# Editing a minibinder against a bacterial DUF4258 protein

A methionine sits beside a leucine in a loop of the target, a bacterial DUF4258 domain-containing protein, near strands bearing lysines, arginines and tyrosines. All structures and binding outcomes here come from computer prediction, not experiment.

Target: MWDVTDKWGNRIELTDERWQHIIEYHWELRHSLDKVLSTVRTGRRKQSLMDPHKYTYYKDFEGLPHNYTRIVVIVKLIRNNFIITAYPIRKRR

Starting 84-residue binder: MSIEEQIQEVIQRERDLSEDDGVADAMRSMAQEYRSGPNRAAVKARARSLLARADANREDDFQSERDRRENDLDRRFLRLILAL

Computed backbone of the complex, before any changes:
């Protein structure tokens, strides 16, 4: 169980169950928990069009495996704020 | 396939795409609000506004292929609401 506070003051949790889900589907993140949490803490974010409680946080990193450059973290900001999932992408720049 | 059936198909595809049901539930809620009325014009006005926002997204605005696919499903859903 982990907690982070984003730039807007929201306390956001990551449960053990959600972390196991993340690494099950995105094994390349297994050593990048600190970067996942950092993405929520200090990354940029974008609100979902249809679900105003759903946000996409993103941040660029050096040293990600397989030439990945960015971590994306999907967060639900409702009564209990939590990380849904995370995955890396390759973004040109 | 009827407009209503296409709406249910899009909702199911959104549920299959996403790891949470929030967007699919919002889609179902809007369709239900239209069906049960009393203010169908207000539902279409909101759908029109959301569609304009979804259409304004550029490729560079998407953080992943999943994000782009979700935008495409949002656009298709909103167009189906407007076609009711």
């Amino acid at each position: 169980m982990w907690d982070v506070t984003d730039k807007w003051g929201n306390r956001i949790e990551l449960t053990d169950e959600r972390w196991q889900h993340i690494i099950e589907y995105h094994w390349e993140l297994r050593h990048s928990l600190d970067k996942v949490l950092s993405t929520v803490r200090t990354g940029r974010r974008k609100q979902s069009l249809m679900d105003p409680h759903k946000y996409t946080y993103y941040k660029d990193f050096e040293g990600l495996p397989h030439n990945y450059t960015r971590i994306v973290v999907i967060v639900k900001l409702i009564r209990n704020n939590f990380i849904i999932t995370a995955y890396p992408i390759r973004k040109r720049r | 396939m009827s407009i209503e059936e296409q709406i249910q198909e899009v909702i199911q595809r959104e549920r299959d795409l996403s790891e949470d049901d929030g967007v699919a539930d919002a889609m179902r809620s809007m369709a239900q609000e239209y069906r049960s009325g009393p203010n169908r014009a207000a539902v279409k006005a909101r759908a029109r506004s959301l569609l304009a926002r979804a259409d304004a997204n550029r490729e560079d605005d998407f953080q992943s292929e999943r994000d782009r696919r979700e935008n495409d499903l949002d656009r298709r859903f909103l167009r189906l609401i407007l076609a009711l």

Initially, binder Val23, Ala26, Met27, Asp74, Phe77 and Leu78 surround target Met50, while binder Asp20 and Glu70 form salt bridges with target Lys54. Each round edits the parent, the best binder so far, and edits carry forward only when they improve on it.

Round 1. With alanine 54 to leucine and serine 64 to threonine in place, the binder is predicted to underperform the parent. Leu54 gains packing against target Leu49, but Thr64 trades a hydrogen bond to target Tyr87 for contact with Ile89. Polar links to target Lys54 and Lys91 also disappear, perhaps outweighing the gain.

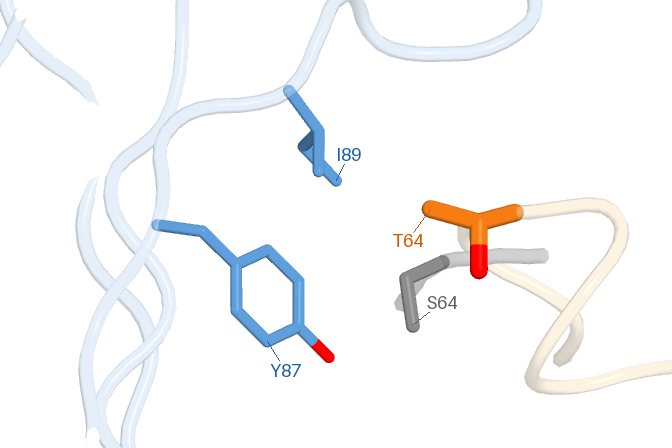
Serine 64 (gray) to threonine (orange), with target Tyr87 and Ile89 (blue). The close-ups each come from a single predicted structure, whose polar contacts are dashed; the text goes by what most predictions agree on, which may be fewer bonds.

Round 2. Editing serine 64 to glutamate and aspartate 74 to arginine renders the binder far less potent in the prediction. The hydrogen bond to target Tyr87 goes again. Arg74, in helix 4, leaves target Leu49 and brings positive charge near target Lys54, which probably repels it.

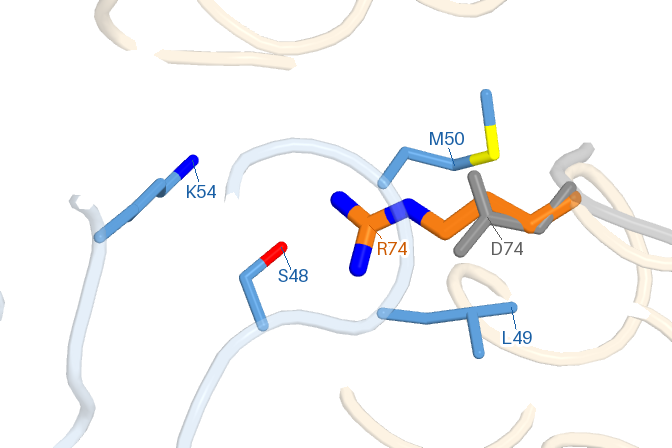
Aspartate 74 to arginine, with target Leu49, Met50 and Lys54.

Round 3. On this prediction, phenylalanine 62 to leucine and phenylalanine 77 to leucine would leave binding about the same. Loop residue 62 loses its backbone hydrogen bond to target Lys91, and Leu77 only grazes target Met50. Neither ring seems essential, but the parent stays.

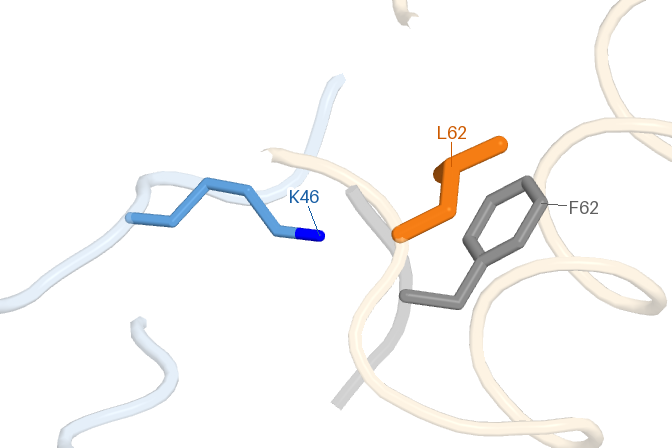
Phenylalanine 62 to leucine, with target Lys46.

Round 4. With arginine 28 to glutamine and phenylalanine 62 to proline, the binder is expected to outbind the parent. Position 28, in helix 2, makes no lasting contact either way. Pro62 exchanges the bond to target Lys91 for packing against Thr56, Tyr58 and Val72, and its ring may stiffen the binder's loop. Both edits carry forward, their contributions unseparated.

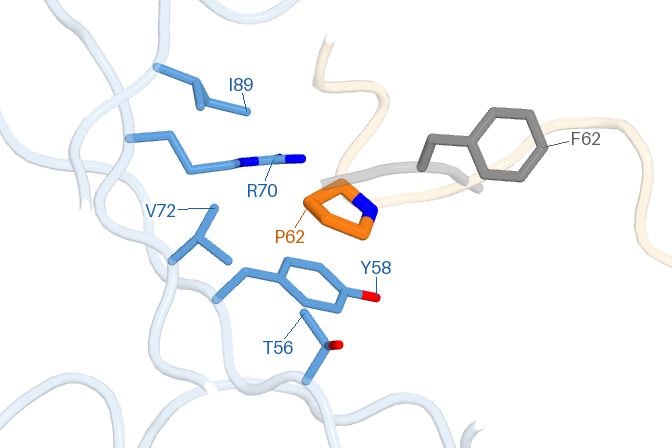
Phenylalanine 62 to proline, with target Thr56, Tyr58 and Val72, the old binder overlaid on the new pose.

Round 5. Changing glycine 22 to lysine and leucine 78 to glutamate renders predicted binding far weaker. The variant cannot be placed reliably, so its contacts are unknown. Plausibly, glutamate is a poor partner for target Met50, which Leu78 touches, or lysine crowds the space near target Asp51 and Lys76.

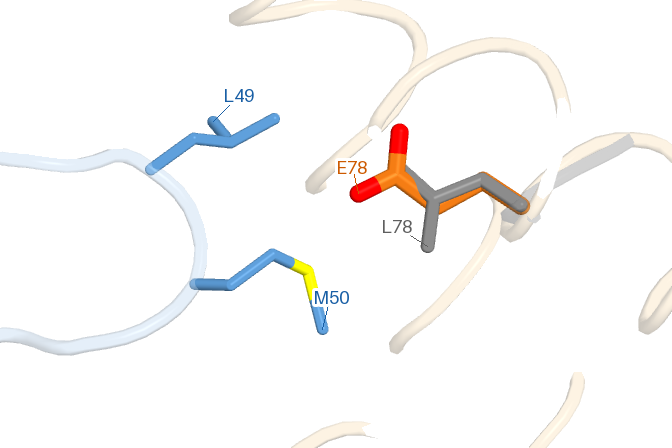
Leucine 78 to glutamate, overlaid on the parent's pose, with target Leu49 and Met50.

Round 6. As modelled, arginine 53 to leucine and aspartate 74 to valine would make binding weaker. Leu53, in helix 3, still meets target Leu49, but Val74 keeps only Met50. Binder Pro62 also leaves target Thr56 and Tyr58. Extra hydrophobicity near this nonpolar loop is apparently not enough.

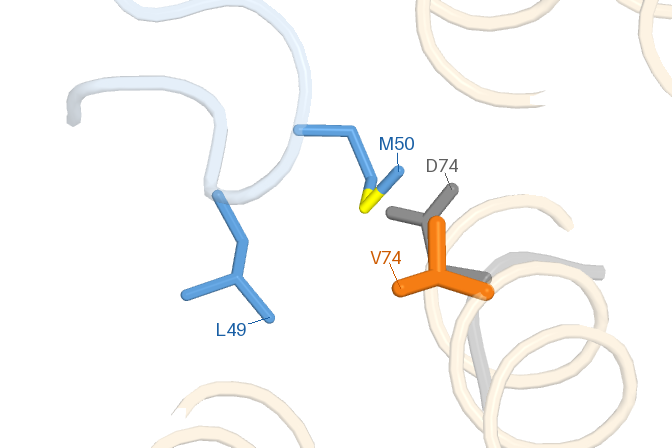
Aspartate 74 to valine, with target Leu49 and Met50.

Round 7. Carrying leucine 50 to phenylalanine and aspartate 74 to asparagine, the binder is predicted to trail the parent. Both positions keep their partners in the target's loop, so their own contacts offer no explanation. Elsewhere, binder Val23 loses target Met50, and binder Pro62 loses target Thr56 and Tyr58.

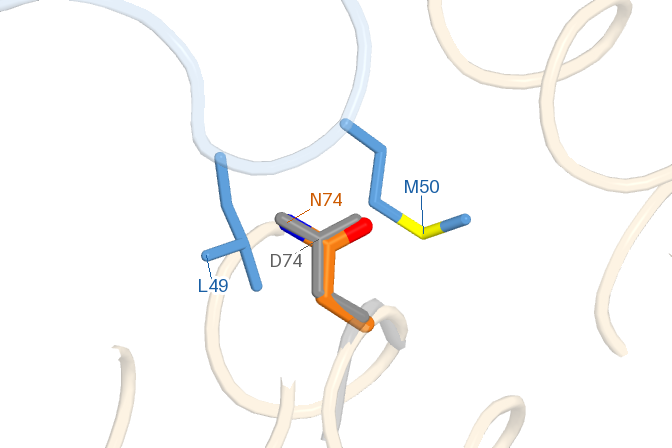
Aspartate 74 to asparagine, with target Leu49 and Met50.

Round 8. Editing aspartate 20 to glutamate and leucine 78 to alanine leaves the modelled binder far less potent, with no dependable pose. The parent's Asp20 pairs with target Lys76 and rests against Ile84, a fit that a longer side chain might upset. Alanine probably covers target Met50 less well than leucine.

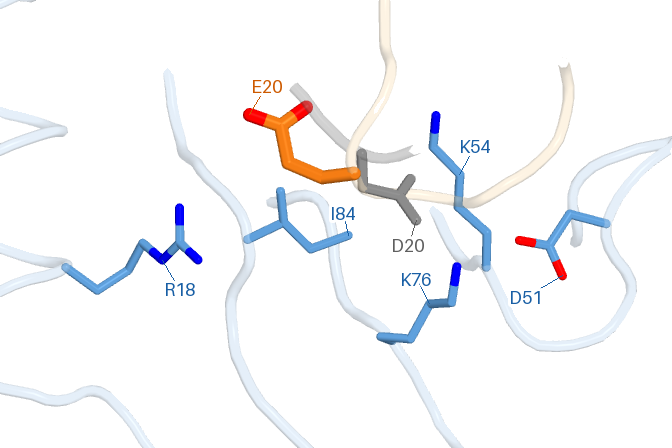
Aspartate 20 to glutamate, overlaid on the parent's pose, with target Lys54, Lys76 and Ile84.

Round 9. On this prediction, methionine 27 to tyrosine and alanine 31 to leucine would make little difference to binding. In helix 2, Tyr27 takes over the packing against target Met50, suggesting room for a ring, while position 31 stays off the interface. Neither edit is kept.

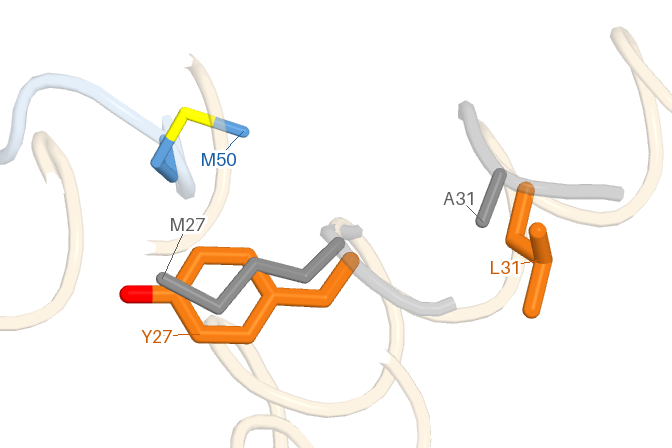
Methionine 27 to tyrosine and alanine 31 to leucine, with target Met50.

Round 10. With aspartate 60 to glutamate and glutamine 63 to glutamate in place, the binder is predicted to outbind the parent. Glu60 has no steady partner. Where Gln63 only brushes the target, Glu63 forms salt bridges with target Arg44 and Arg70 and lies against Lys46 and Tyr58, so an acid seems to suit this basic patch. Binder Asp61 and Pro62 now engage target Lys91, although Pro62 leaves target Thr56 and Tyr58. Both edits carry forward.

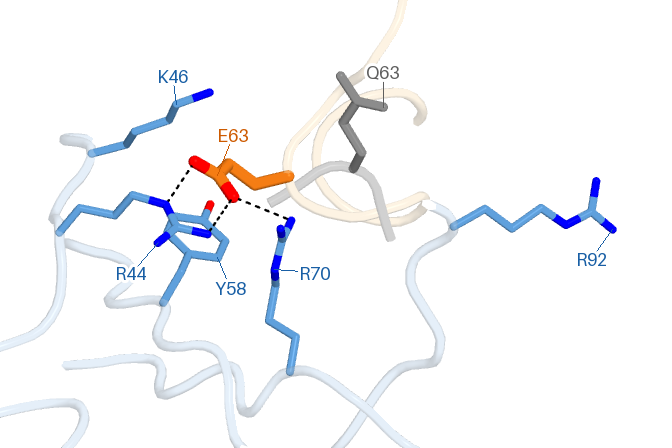
Glutamine 63 to glutamate, with target Arg44, Lys46, Tyr58 and Arg70.

Round 11. Changing glutamate 19 to arginine and aspartate 61 to glutamate renders computed binding far weaker. Arg19 keeps target Thr85 and adds a hydrogen bond to His21. However, Glu61 loses the salt bridge to target Lys91, and binder Glu63 loses target Arg44, suggesting that the acidic loop is disturbed.

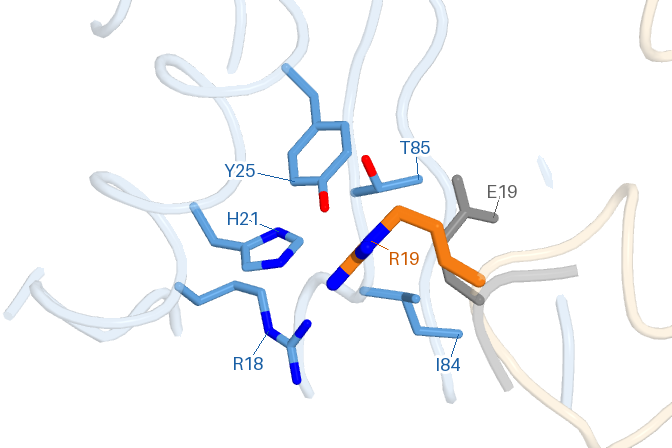
Glutamate 19 to arginine, with target Arg18, His21 and Thr85.

Round 12. As predicted here, glutamate 19 to aspartate and aspartate 74 to tyrosine would make binding far weaker. No trustworthy pose emerges. The shorter Asp19 might not reach target Thr85, or the bulky Tyr74 might crowd target Leu49 and Met50.

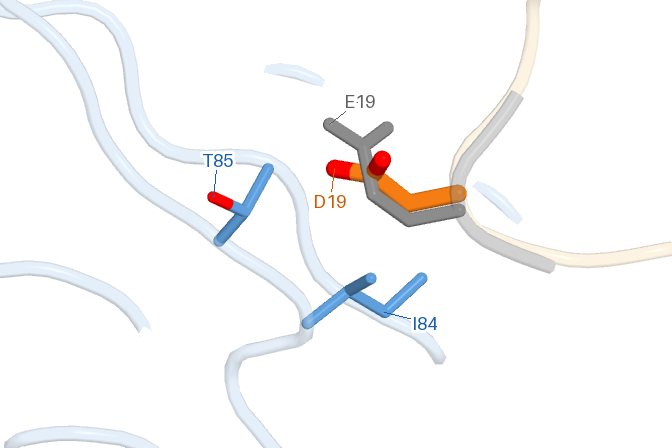
Glutamate 19 to aspartate, overlaid on the parent's pose, with target Ile84 and Thr85.

Round 13. With aspartate 61 to glutamate and leucine 78 to glutamine, the binder is expected to fall far behind the parent. The polar Gln78 scarcely reaches target Met50. The salt bridges to target Lys91 and Arg44 vanish as in round 11, hinting that length matters at position 61 even when charge is preserved.

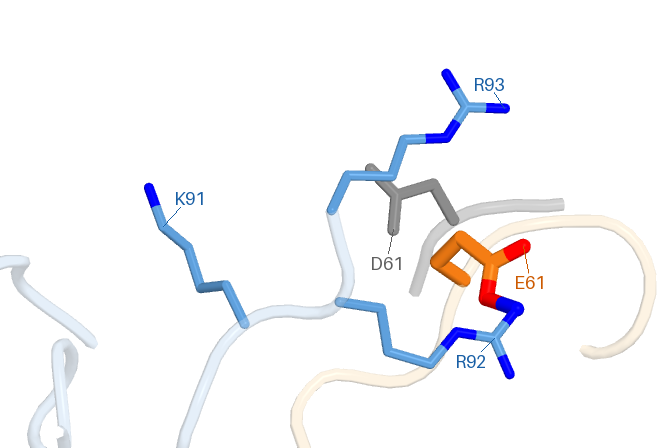
Aspartate 61 to glutamate, with target Lys91, Arg92 and Arg93.

Round 14. Editing arginine 66 to histidine and glutamate 70 to serine renders the binder far less potent in the model. Helix 4 loses Arg66's packing against target Ile74 and Tyr87, and Glu70's salt bridge to target Lys54. Both replacements may be too short to hold these partners, and the pose shifts.

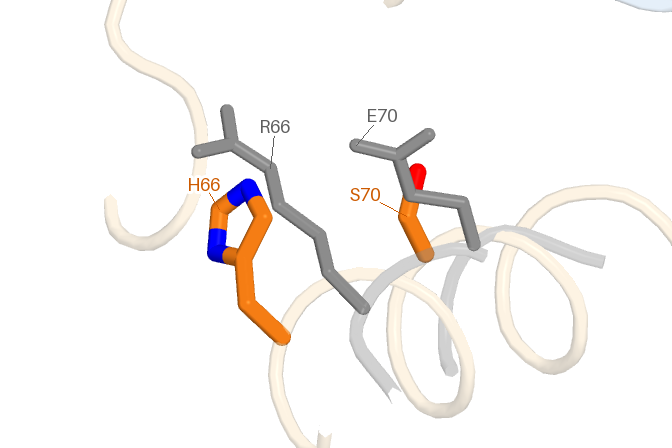
Arginine 66 to histidine and glutamate 70 to serine, the old binder overlaid on the new pose.

Round 15. On this prediction, glutamate 63 to glutamine and glutamate 70 to aspartate would make binding weaker. Gln63 gives up the salt bridges to target Arg44 and Arg70, and Asp70 misses target Lys54. The first loss likely reflects charge, the second reach.

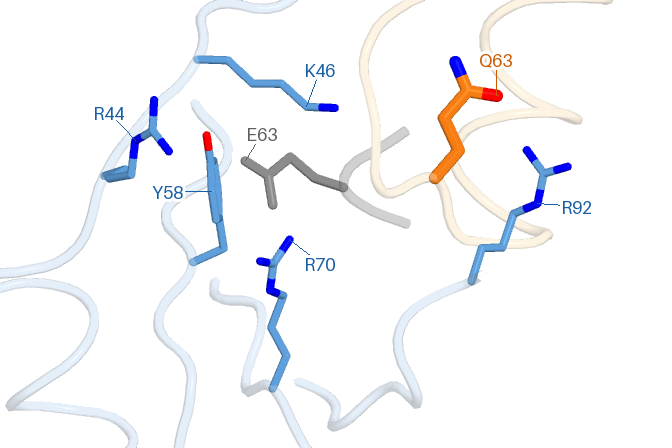
Glutamate 63 to glutamine, with target Arg44, Lys46, Tyr58 and Arg70.

Round 16. With glycine 22 to histidine and glutamate 63 to glutamine, the binder is predicted to underperform the parent badly, and its placement is uncertain. Since round 15 includes Gln63 at a smaller cost, histidine probably adds harm, perhaps by crowding target Asp51 and Lys76.

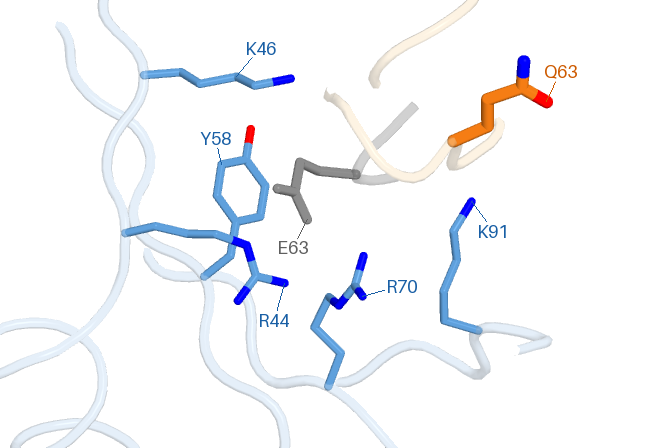
Glutamate 63 to glutamine, overlaid on the parent's pose, with target Arg44 and Arg70.

Round 17. Changing aspartate 20 to glutamate and leucine 50 to tyrosine renders predicted binding far weaker. As with Glu20 in round 8, no reliable pose results. The longer acid may disrupt pairing with target Lys54 and Lys76, though tyrosine could also fit poorly against target Leu49.

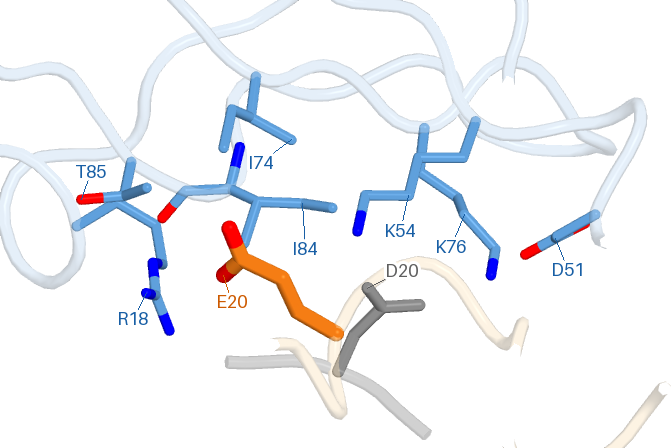
Aspartate 20 to glutamate, overlaid on the parent's pose, with target Asp51, Lys54 and Lys76.

The best design comes from round 10 and is predicted to bind far better than the start. It carries arginine 28 to glutamine, aspartate 60 to glutamate, phenylalanine 62 to proline and glutamine 63 to glutamate.

Final binder: MSIEEQIQEVIQRERDLSEDDGVADAMQSMAQEYRSGPNRAAVKARARSLLARADANREEDPESERDRRENDLDRRFLRLILAL

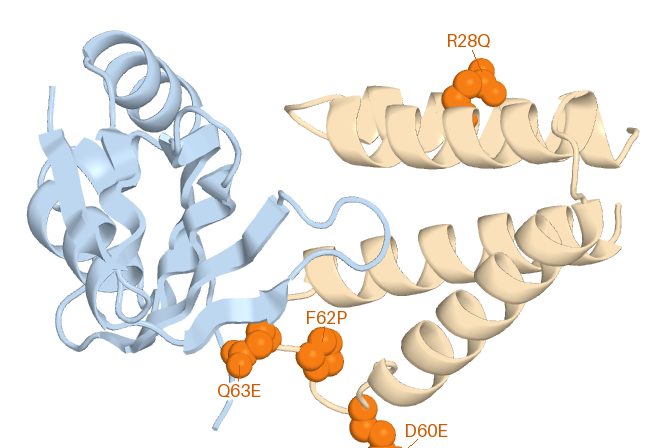
The final complex, with the target pale blue, the binder pale orange and the changed side chains as orange spheres.

The predictions favor a mostly nonpolar cradle for target Leu49 and Met50, built from binder Val23, Ala26, Met27, Leu50, Phe77 and Leu78 and edged by Arg53 and Asp74. Positions 27 and 77 appear to tolerate some hydrophobic alternatives.

They also favor binder acids of suitable length facing the target's basic residues: Asp20 with Lys54 and Lys76, Glu59 with Lys46, Asp61 with Lys91, Glu63 with Arg44 and Arg70, and Glu70 with Lys54. Proline seems to suit binder position 62, and the long Arg66 supplies packing against target Ile74 and Tyr87.

Because the edits come in pairs, individual blame remains an inference. Still, the predictions argue against enlarging binder Gly22, making Leu78 small or polar, putting a ring at position 50, replacing Ser64 or Asp74, neutralizing Glu63, or altering the length of the acids at 19, 20, 61 and 70.